Side-chain replacements in a minibinder against archaeal ribosomal protein eS6

The target is the archaeal small ribosomal subunit protein eS6.

Target sequence: MSGEEELTYRINVSDPRTGKTTPVQLPPDKFRPFIGLKIGDVIDGSVVGMPGYKLKITGGTDKDGFPMRPDVHGGVKVRILLSGPPGFRPKRKGERRRKTVRGNVITEDIIQVNTVITKWPEEK

Starting binder: EKIIPVPIGFEGDPDDEVEVSMSKSDLIRLLELMIKRFREQGNLDGDFLEVLLKAIKTGKFFGDPEYYELEEIEFTFSPKDKEVVKESLKEVQ

The predicted pose of the binder on its target:
Amino acid sequence: MSGEEELTYRINVSDPRTGKTTPVQLPPDKFRPFIGLKIGDVIDGSVVGMPGYKLKITGGTDKDGFPMRPDVHGGVKVRILLSGPPGFRPKRKGERRRKTVRGNVITEDIIQVNTVITKWPEEK
Amino acid sequence: EKIIPVPIGFEGDPDDEVEVSMSKSDLIRLLELMIKRFREQGNLDGDFLEVLLKAIKTGKFFGDPEYYELEEIEFTFSPKDKEVVKESLKEVQ
Repeated sequence: MSGEEELTYRINVSDPRTGKTTPVQLPPDKFRPFIGLKIGDVIDGSVVGMPGYKLKITGGTDKDGFPMRPDVHGGVKVRILLSGPPGFRPKRKGERRRKTVRGNVITEDIIQVNTVITKWPEEK
Repeated sequence: EKIIPVPIGFEGDPDDEVEVSMSKSDLIRLLELMIKRFREQGNLDGDFLEVLLKAIKTGKFFGDPEYYELEEIEFTFSPKDKEVVKESLKEVQ
């Protein structure tokens, strides 16, 4: 079924109580809360339609198939300073953006994020 | 042509920081050398540096819908990688 949905990000949600892993596909605007989080961080399950749950980020895979590093303190840190769109720009407006990334941090280039449930809604 | 500041440091080791600037072409060469050497050692930072290299080459940074020009890039490496990084830097200079 060809659809108008732009589902470009996959979130795998592992449930250690059942042993099952459920994939959830997200469009870019719903993936945004993951950006800037790192392996080991906990996020509210509402971002994948699971309110009341808490999910711990355990890993991920970028668009080129490379895995994220699992070490929270591992990897190189990179600070980049970027300026306006390249190429056809005769005038500079001076708007600059700074980004800090590490090898264990989720970026927009990640297409798959692995998580595990760490908190379930209260019984009943 | 354009010279980009490329400060290179090592976490917890301020005495070995290097403040360099280089052309984008030299930065690309530096990254290519480090990626190769990190991968030879089984260091997964090689994979991350390759993602960074692709971003630098295309101007497309980490899911941002816009294209950008790189103005400055600062690295902070683990101290264990100091020798690989410094050797690669010398080969580009």

All structures and outcomes below are computed predictions, untested by experiment.

The first mutant, F62Q with L70Y, is predicted to have lower affinity than its parent, the starting binder. In the parent, loop residue F62 rests against target I80 and V101, and L70 in the third strand also meets target I80. The mutant cannot be placed reliably on the target, but polar glutamine and bulkier tyrosine may each suit this nonpolar patch poorly. The parent is kept.

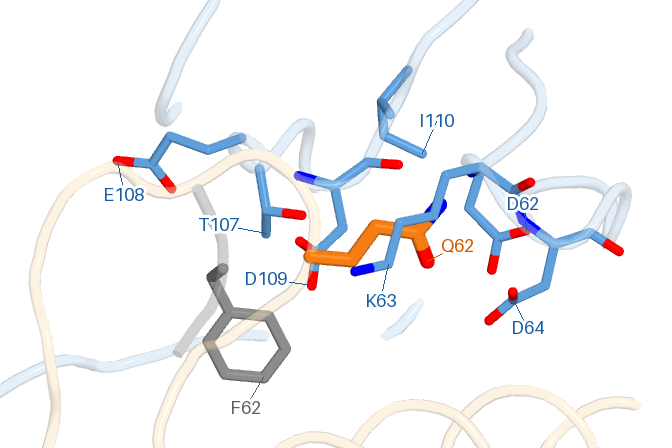
F62Q overlaid on the parent's pose near target D62, K63 and D109, with the old side chain gray, the new one orange and target residues blue. These views use one predicted model apiece and draw its polar contacts as dashes; a bond that most other predictions lack is treated as absent in the text.

Once E69V and E72Y are introduced, the modelled interaction strengthens. Both sit in the binder's third strand and keep their backbone hydrogen bonds, to target S83 and L81 respectively. Valine and tyrosine favor strands, and an aromatic ring plausibly covers target L81 better than glutamate does. Elsewhere, binder E11 gains a salt bridge to target R102, while binder D45 stops packing against target G75. This mutant becomes the parent.

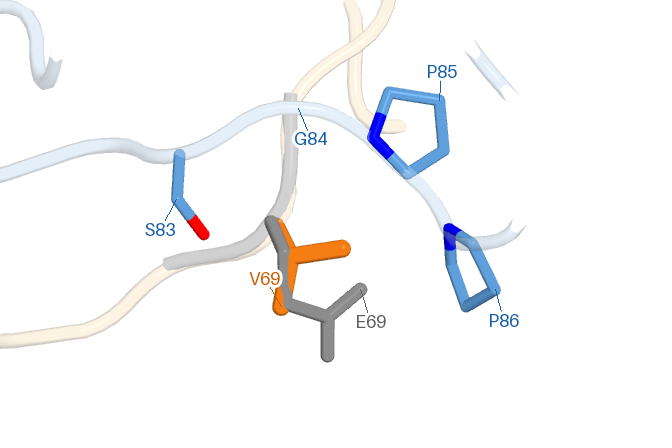
E69V beside target S83, G84 and P85, with the earlier binder overlaid on the mutant's pose.

Relative to the parent, Y68W with F77Y greatly weakens the predicted association. In the parent's loop, Y68 lies against target L82 and R97 and hydrogen-bonds to the arginine, while strand residue F77 touches target V76. No dependable pose emerges. Tryptophan lacks the tyrosine hydroxyl, and F77Y adds one beside a nonpolar contact, so either could be costly.

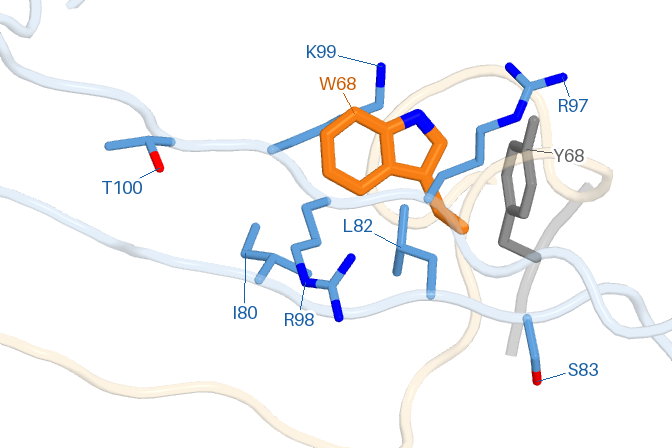
Y68W overlaid on the parent's pose near target L82 and R97.

D45S with Y67L, compared with the same parent, is predicted to reduce affinity sharply. D45, in the binder's second helix, hydrogen-bonds to the backbone of target G75 and V76, whereas binder loop residue Y67 only grazes target G84 and P85. Serine may be too short to reach that backbone, although the new contacts are uncertain and the leucine may contribute.

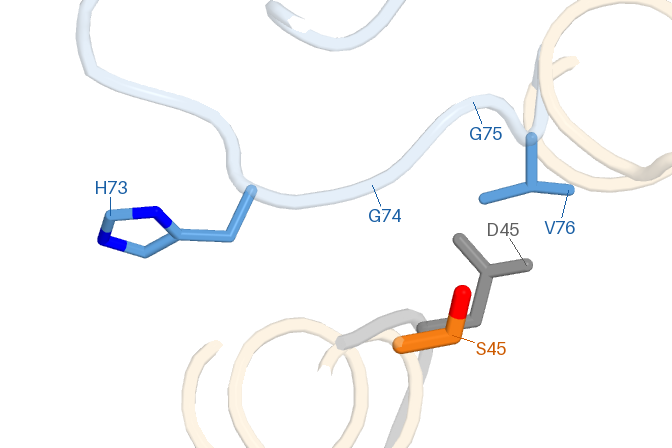
D45S overlaid on the parent's pose near target G75 and V76.

Once D45G and F61I are introduced, the computed interaction weakens, leaving no trustworthy pose. Glycine removes the side chain that meets target G75 and V76. Isoleucine replaces a ring in the binder's loop that spans target I80, L82 and K99, and probably cannot cover the same surface. Neither is retained.

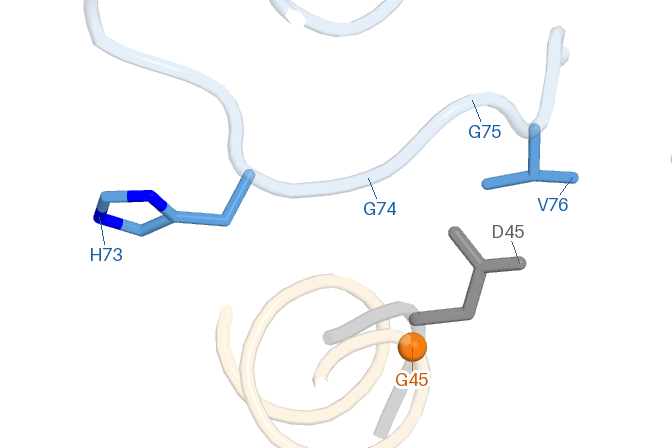
D45G overlaid on the parent's pose near target H73 through V76.

Relative to the parent, F10W with E11P greatly weakens the modelled association. In this binder loop, F10 has no lasting contact. Its neighbor E11 forms a salt bridge with target R102 and a hydrogen bond with T107, but lies near the like charge of target D109. With the mutant's placement unresolved, the effect of a larger ring cannot be separated from that of proline.

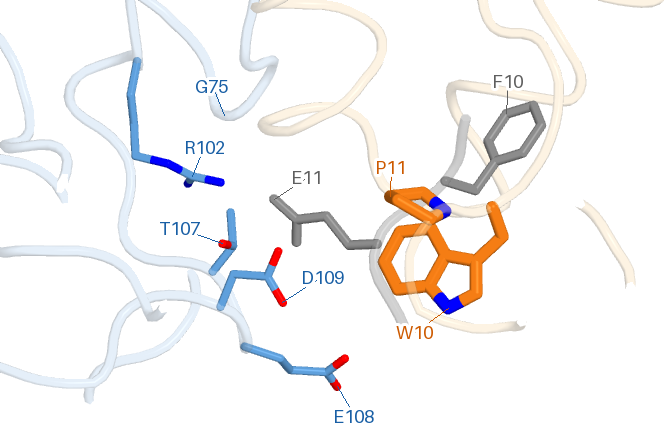
F10W and E11P overlaid on the parent's pose near target R102, T107 and D109.

L52Y with Y72L, compared with the unchanged parent, is predicted to reduce affinity substantially. Binder L52, in the second helix, touches target V78, and binder Y72 lies over target L81. The mutant has no reliable pose, but tyrosine could crowd the first site, while leucine could give less coverage and strand support at the second.

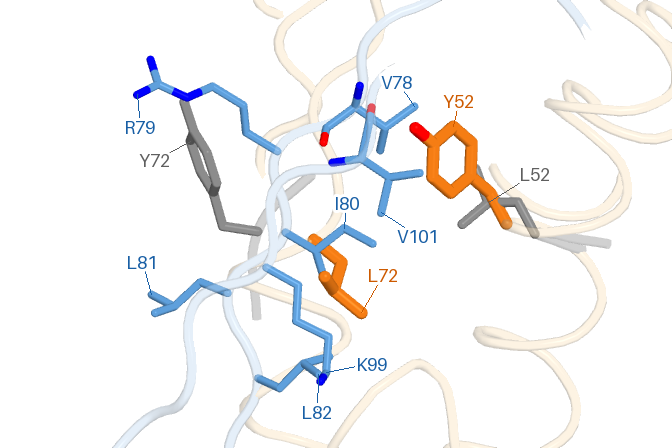
L52Y and Y72L overlaid on the parent's pose near target V78 and L81.

Once D45N and Y72L are introduced, the predicted interaction weakens markedly, again without a settled pose. Asparagine keeps the size of aspartate and could still hydrogen-bond to the target backbone around G75. Suspicion therefore leans toward losing the ring over target L81, a change shared with the previous mutant. The parent stands.

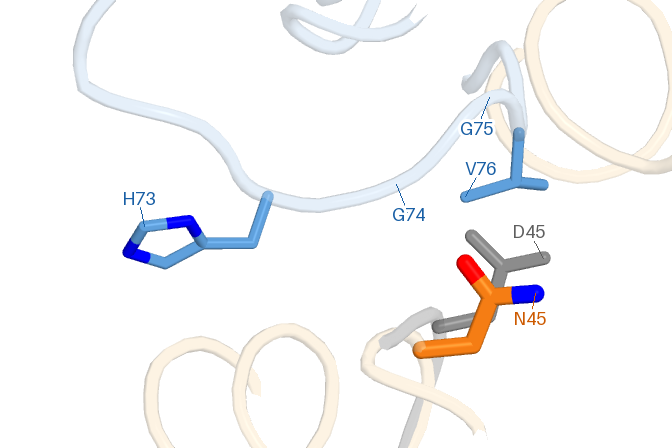
D45N overlaid on the parent's pose near target G75 and V76.

Relative to the parent, Y68E with E74V weakens the computed association. Binder Y68 contacts target L82 and R97, while binder E74 lies along target R79 and pairs with its backbone. The new geometry is uncertain. Glutamate might attract target R97 but offers no ring for packing, and valine removes a complementary charge near target R79. Both are set aside.

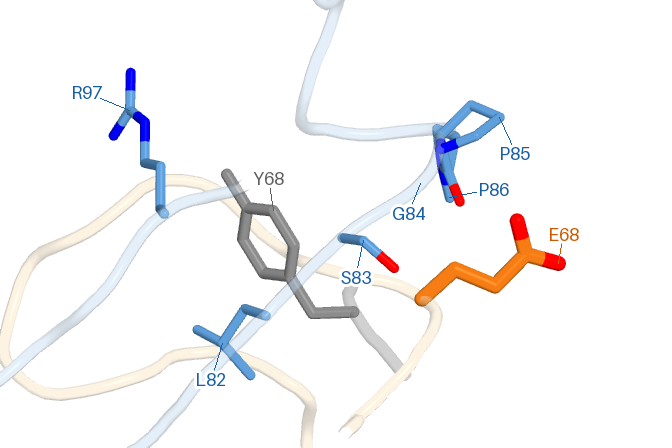
Y68E with target L82, P85 and R97.

F48I with E71L, compared with the parent, is expected to reduce affinity greatly. From the binder's second helix, F48 reaches four target valines, V72, V76, V78 and V101. In the strand, binder E71 runs along target L81 to S83 and hydrogen-bonds to the serine. No clear pose results, but isoleucine may underfill the valine cluster, and a leucine side chain cannot hydrogen-bond.

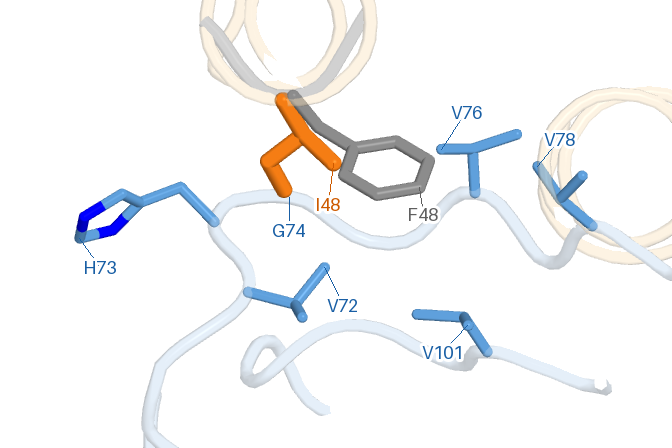
F48I overlaid on the parent's pose among target V72, V76, V78 and V101.

Once E11P and D45N are introduced, the modelled interaction strengthens greatly. Binder P11 gives up the bonds to target R102 and T107 but rests on D109 without a repelling charge. Binder N45 still touches target V76 and hydrogen-bonds to the G75 backbone, while binder L52 loses contact with target V78. Relief of repulsion and a stiffer loop may outweigh the lost bonds. Both replacements appeared earlier in unfavorable pairs, which suggests that their partners, F10W and Y72L, were the liabilities. This mutant becomes the parent.

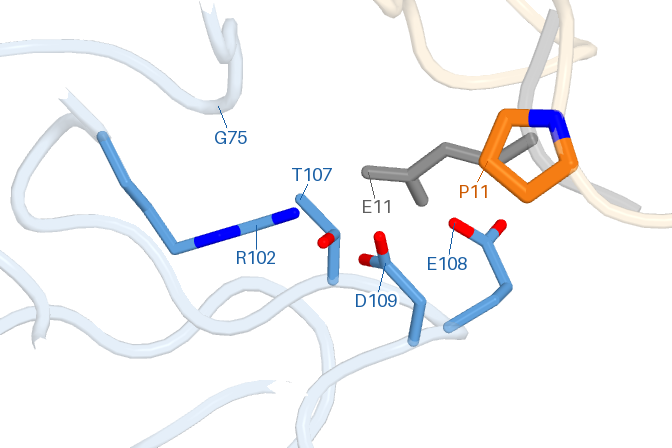
E11P with target R102, T107 and D109.

Relative to this parent, P65D with Y67P strengthens the predicted association. Binder position 65 has no steady contact before or after, and P67 only brushes target P85, where tyrosine skimmed G84 to P86. However, binder F61 and F62 gain backbone hydrogen bonds to target K99, so moving the proline may reshape the loop to fit better. Both replacements pass into the new parent.

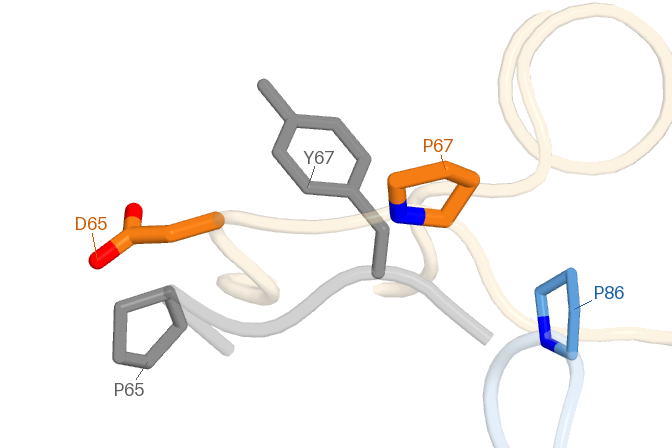
P65D and Y67P with target P86.

N45F with V69E, compared with the parent, is predicted to reduce affinity steeply. Binder F45 still touches target V76 but loses the hydrogen bond to G75. Binder E69 keeps the backbone pairing with target S83, though glutamate may support the strand less well. Other losses, including the salt bridge from binder D64 to target R97 and the bond from binder F62 to target K99, suggest a wider disturbance. The parent is kept.

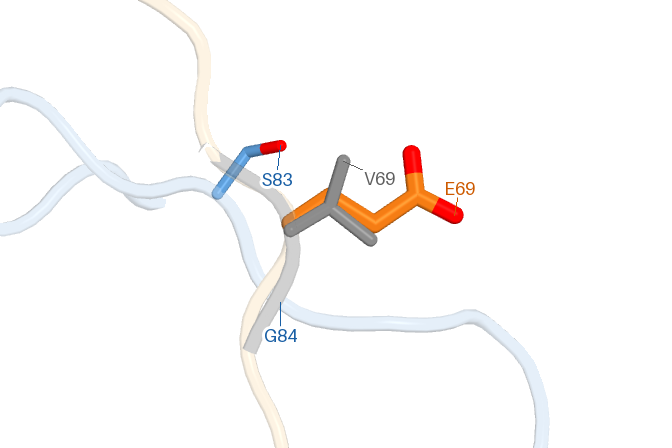
V69E with target S83 and G84.

Once F62L and E71Q are introduced, the computed interaction weakens severely, and the binder's placement becomes unreliable. Both changes look conservative. Yet leucine may cover target I80 and V101 less fully than the ring, and glutamine may be a poorer hydrogen-bond partner for target S83 than glutamate. Neither is carried forward.

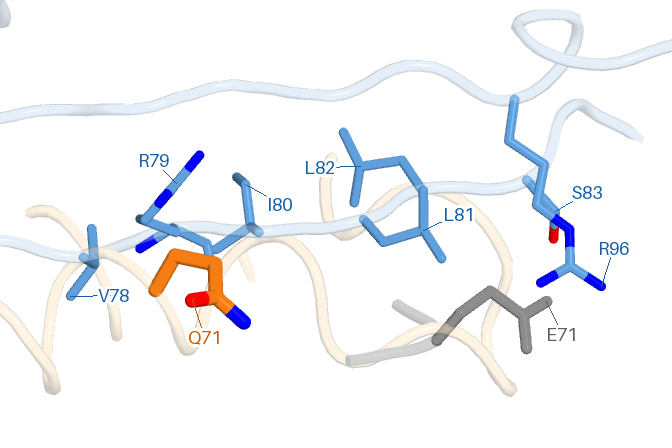
E71Q overlaid on the parent's pose near target L81, L82 and S83.

Relative to the parent, S78D with K80D greatly weakens the predicted association. Binder loop residue S78 hydrogen-bonds to target E108; aspartate instead sets a like charge beside it, and binder P79 loses its contact with that glutamate. Position 80, in the binder's third helix, has no steady contact in either form, but its charge reversal could add to the likely repulsion. The parent remains.

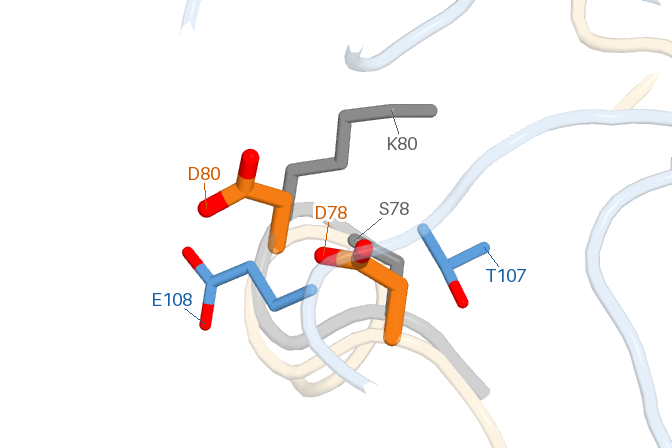
S78D and K80D with target T107 and E108.

F48M with V69S, compared with the parent, is predicted to reduce affinity. Binder M48 keeps the backbone bond to target H73 and still touches V72, V76 and V101, but no longer packs against H73, V78 or G103. Binder L52 and I73 now reach target V78, apparently without making up the difference. Binder S69 retains the pairing with target S83, so the contacts reveal no cost there. Neither replacement is kept.

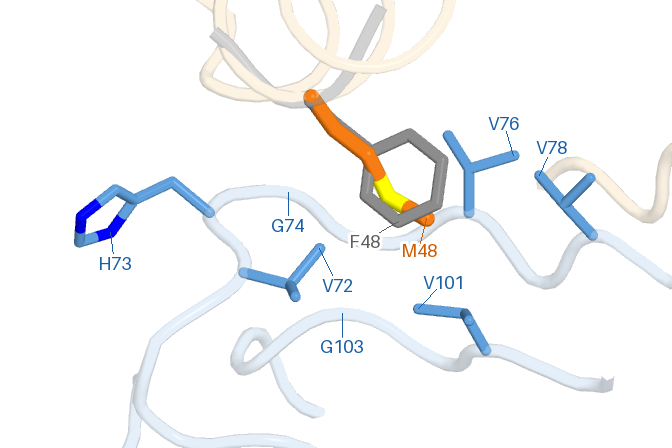
F48M among target V72, H73, V76, V78 and V101.

The best design carries E11P, D45N, P65D, Y67P, E69V and E72Y, and is predicted to bind far better than the starting binder.

Final sequence: EKIIPVPIGFPGDPDDEVEVSMSKSDLIRLLELMIKRFREQGNLNGDFLEVLLKAIKTGKFFGDDEPYVLEYIEFTFSPKDKEVVKESLKEVQ

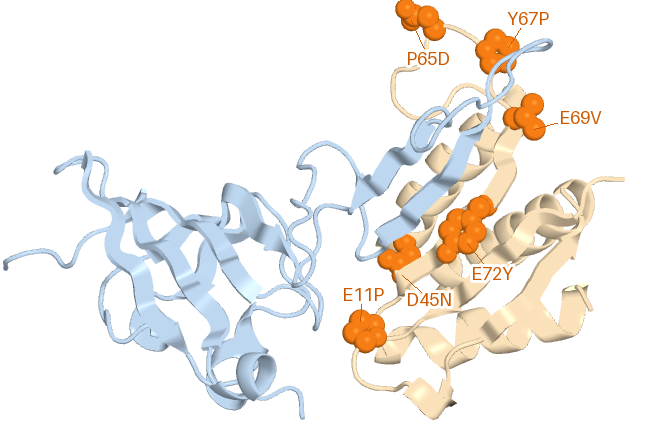
The final complex, with the target pale blue, the binder pale orange and side chains that differ from the start as orange spheres.

The predictions favor a binder whose third strand pairs with the target backbone at K77, R79, L81 and S83. Because replacements came in pairs, individual preferences are inferences. Along that binder strand, they point to valine at 69, glutamate at 71 for target S83, and tyrosine at 72 over target L81. Aromatic rings cover the target's nonpolar surface: binder F48 in the valine cluster, F61 and F62 around target I80, and binder Y68 against target L82 and R97. Binder D64 supplies a negative charge for target R97 and K99.

Around this core, the predictions favor asparagine at binder position 45 for the target G75 backbone, aspartate at 65 together with proline at 67, and uncharged P11 and S78 facing target D109 and E108. They disfavor negative charge near those two target acids, replacement of the central aromatic rings, and a residue at binder position 45 that is too short or too nonpolar to hydrogen-bond to the target backbone.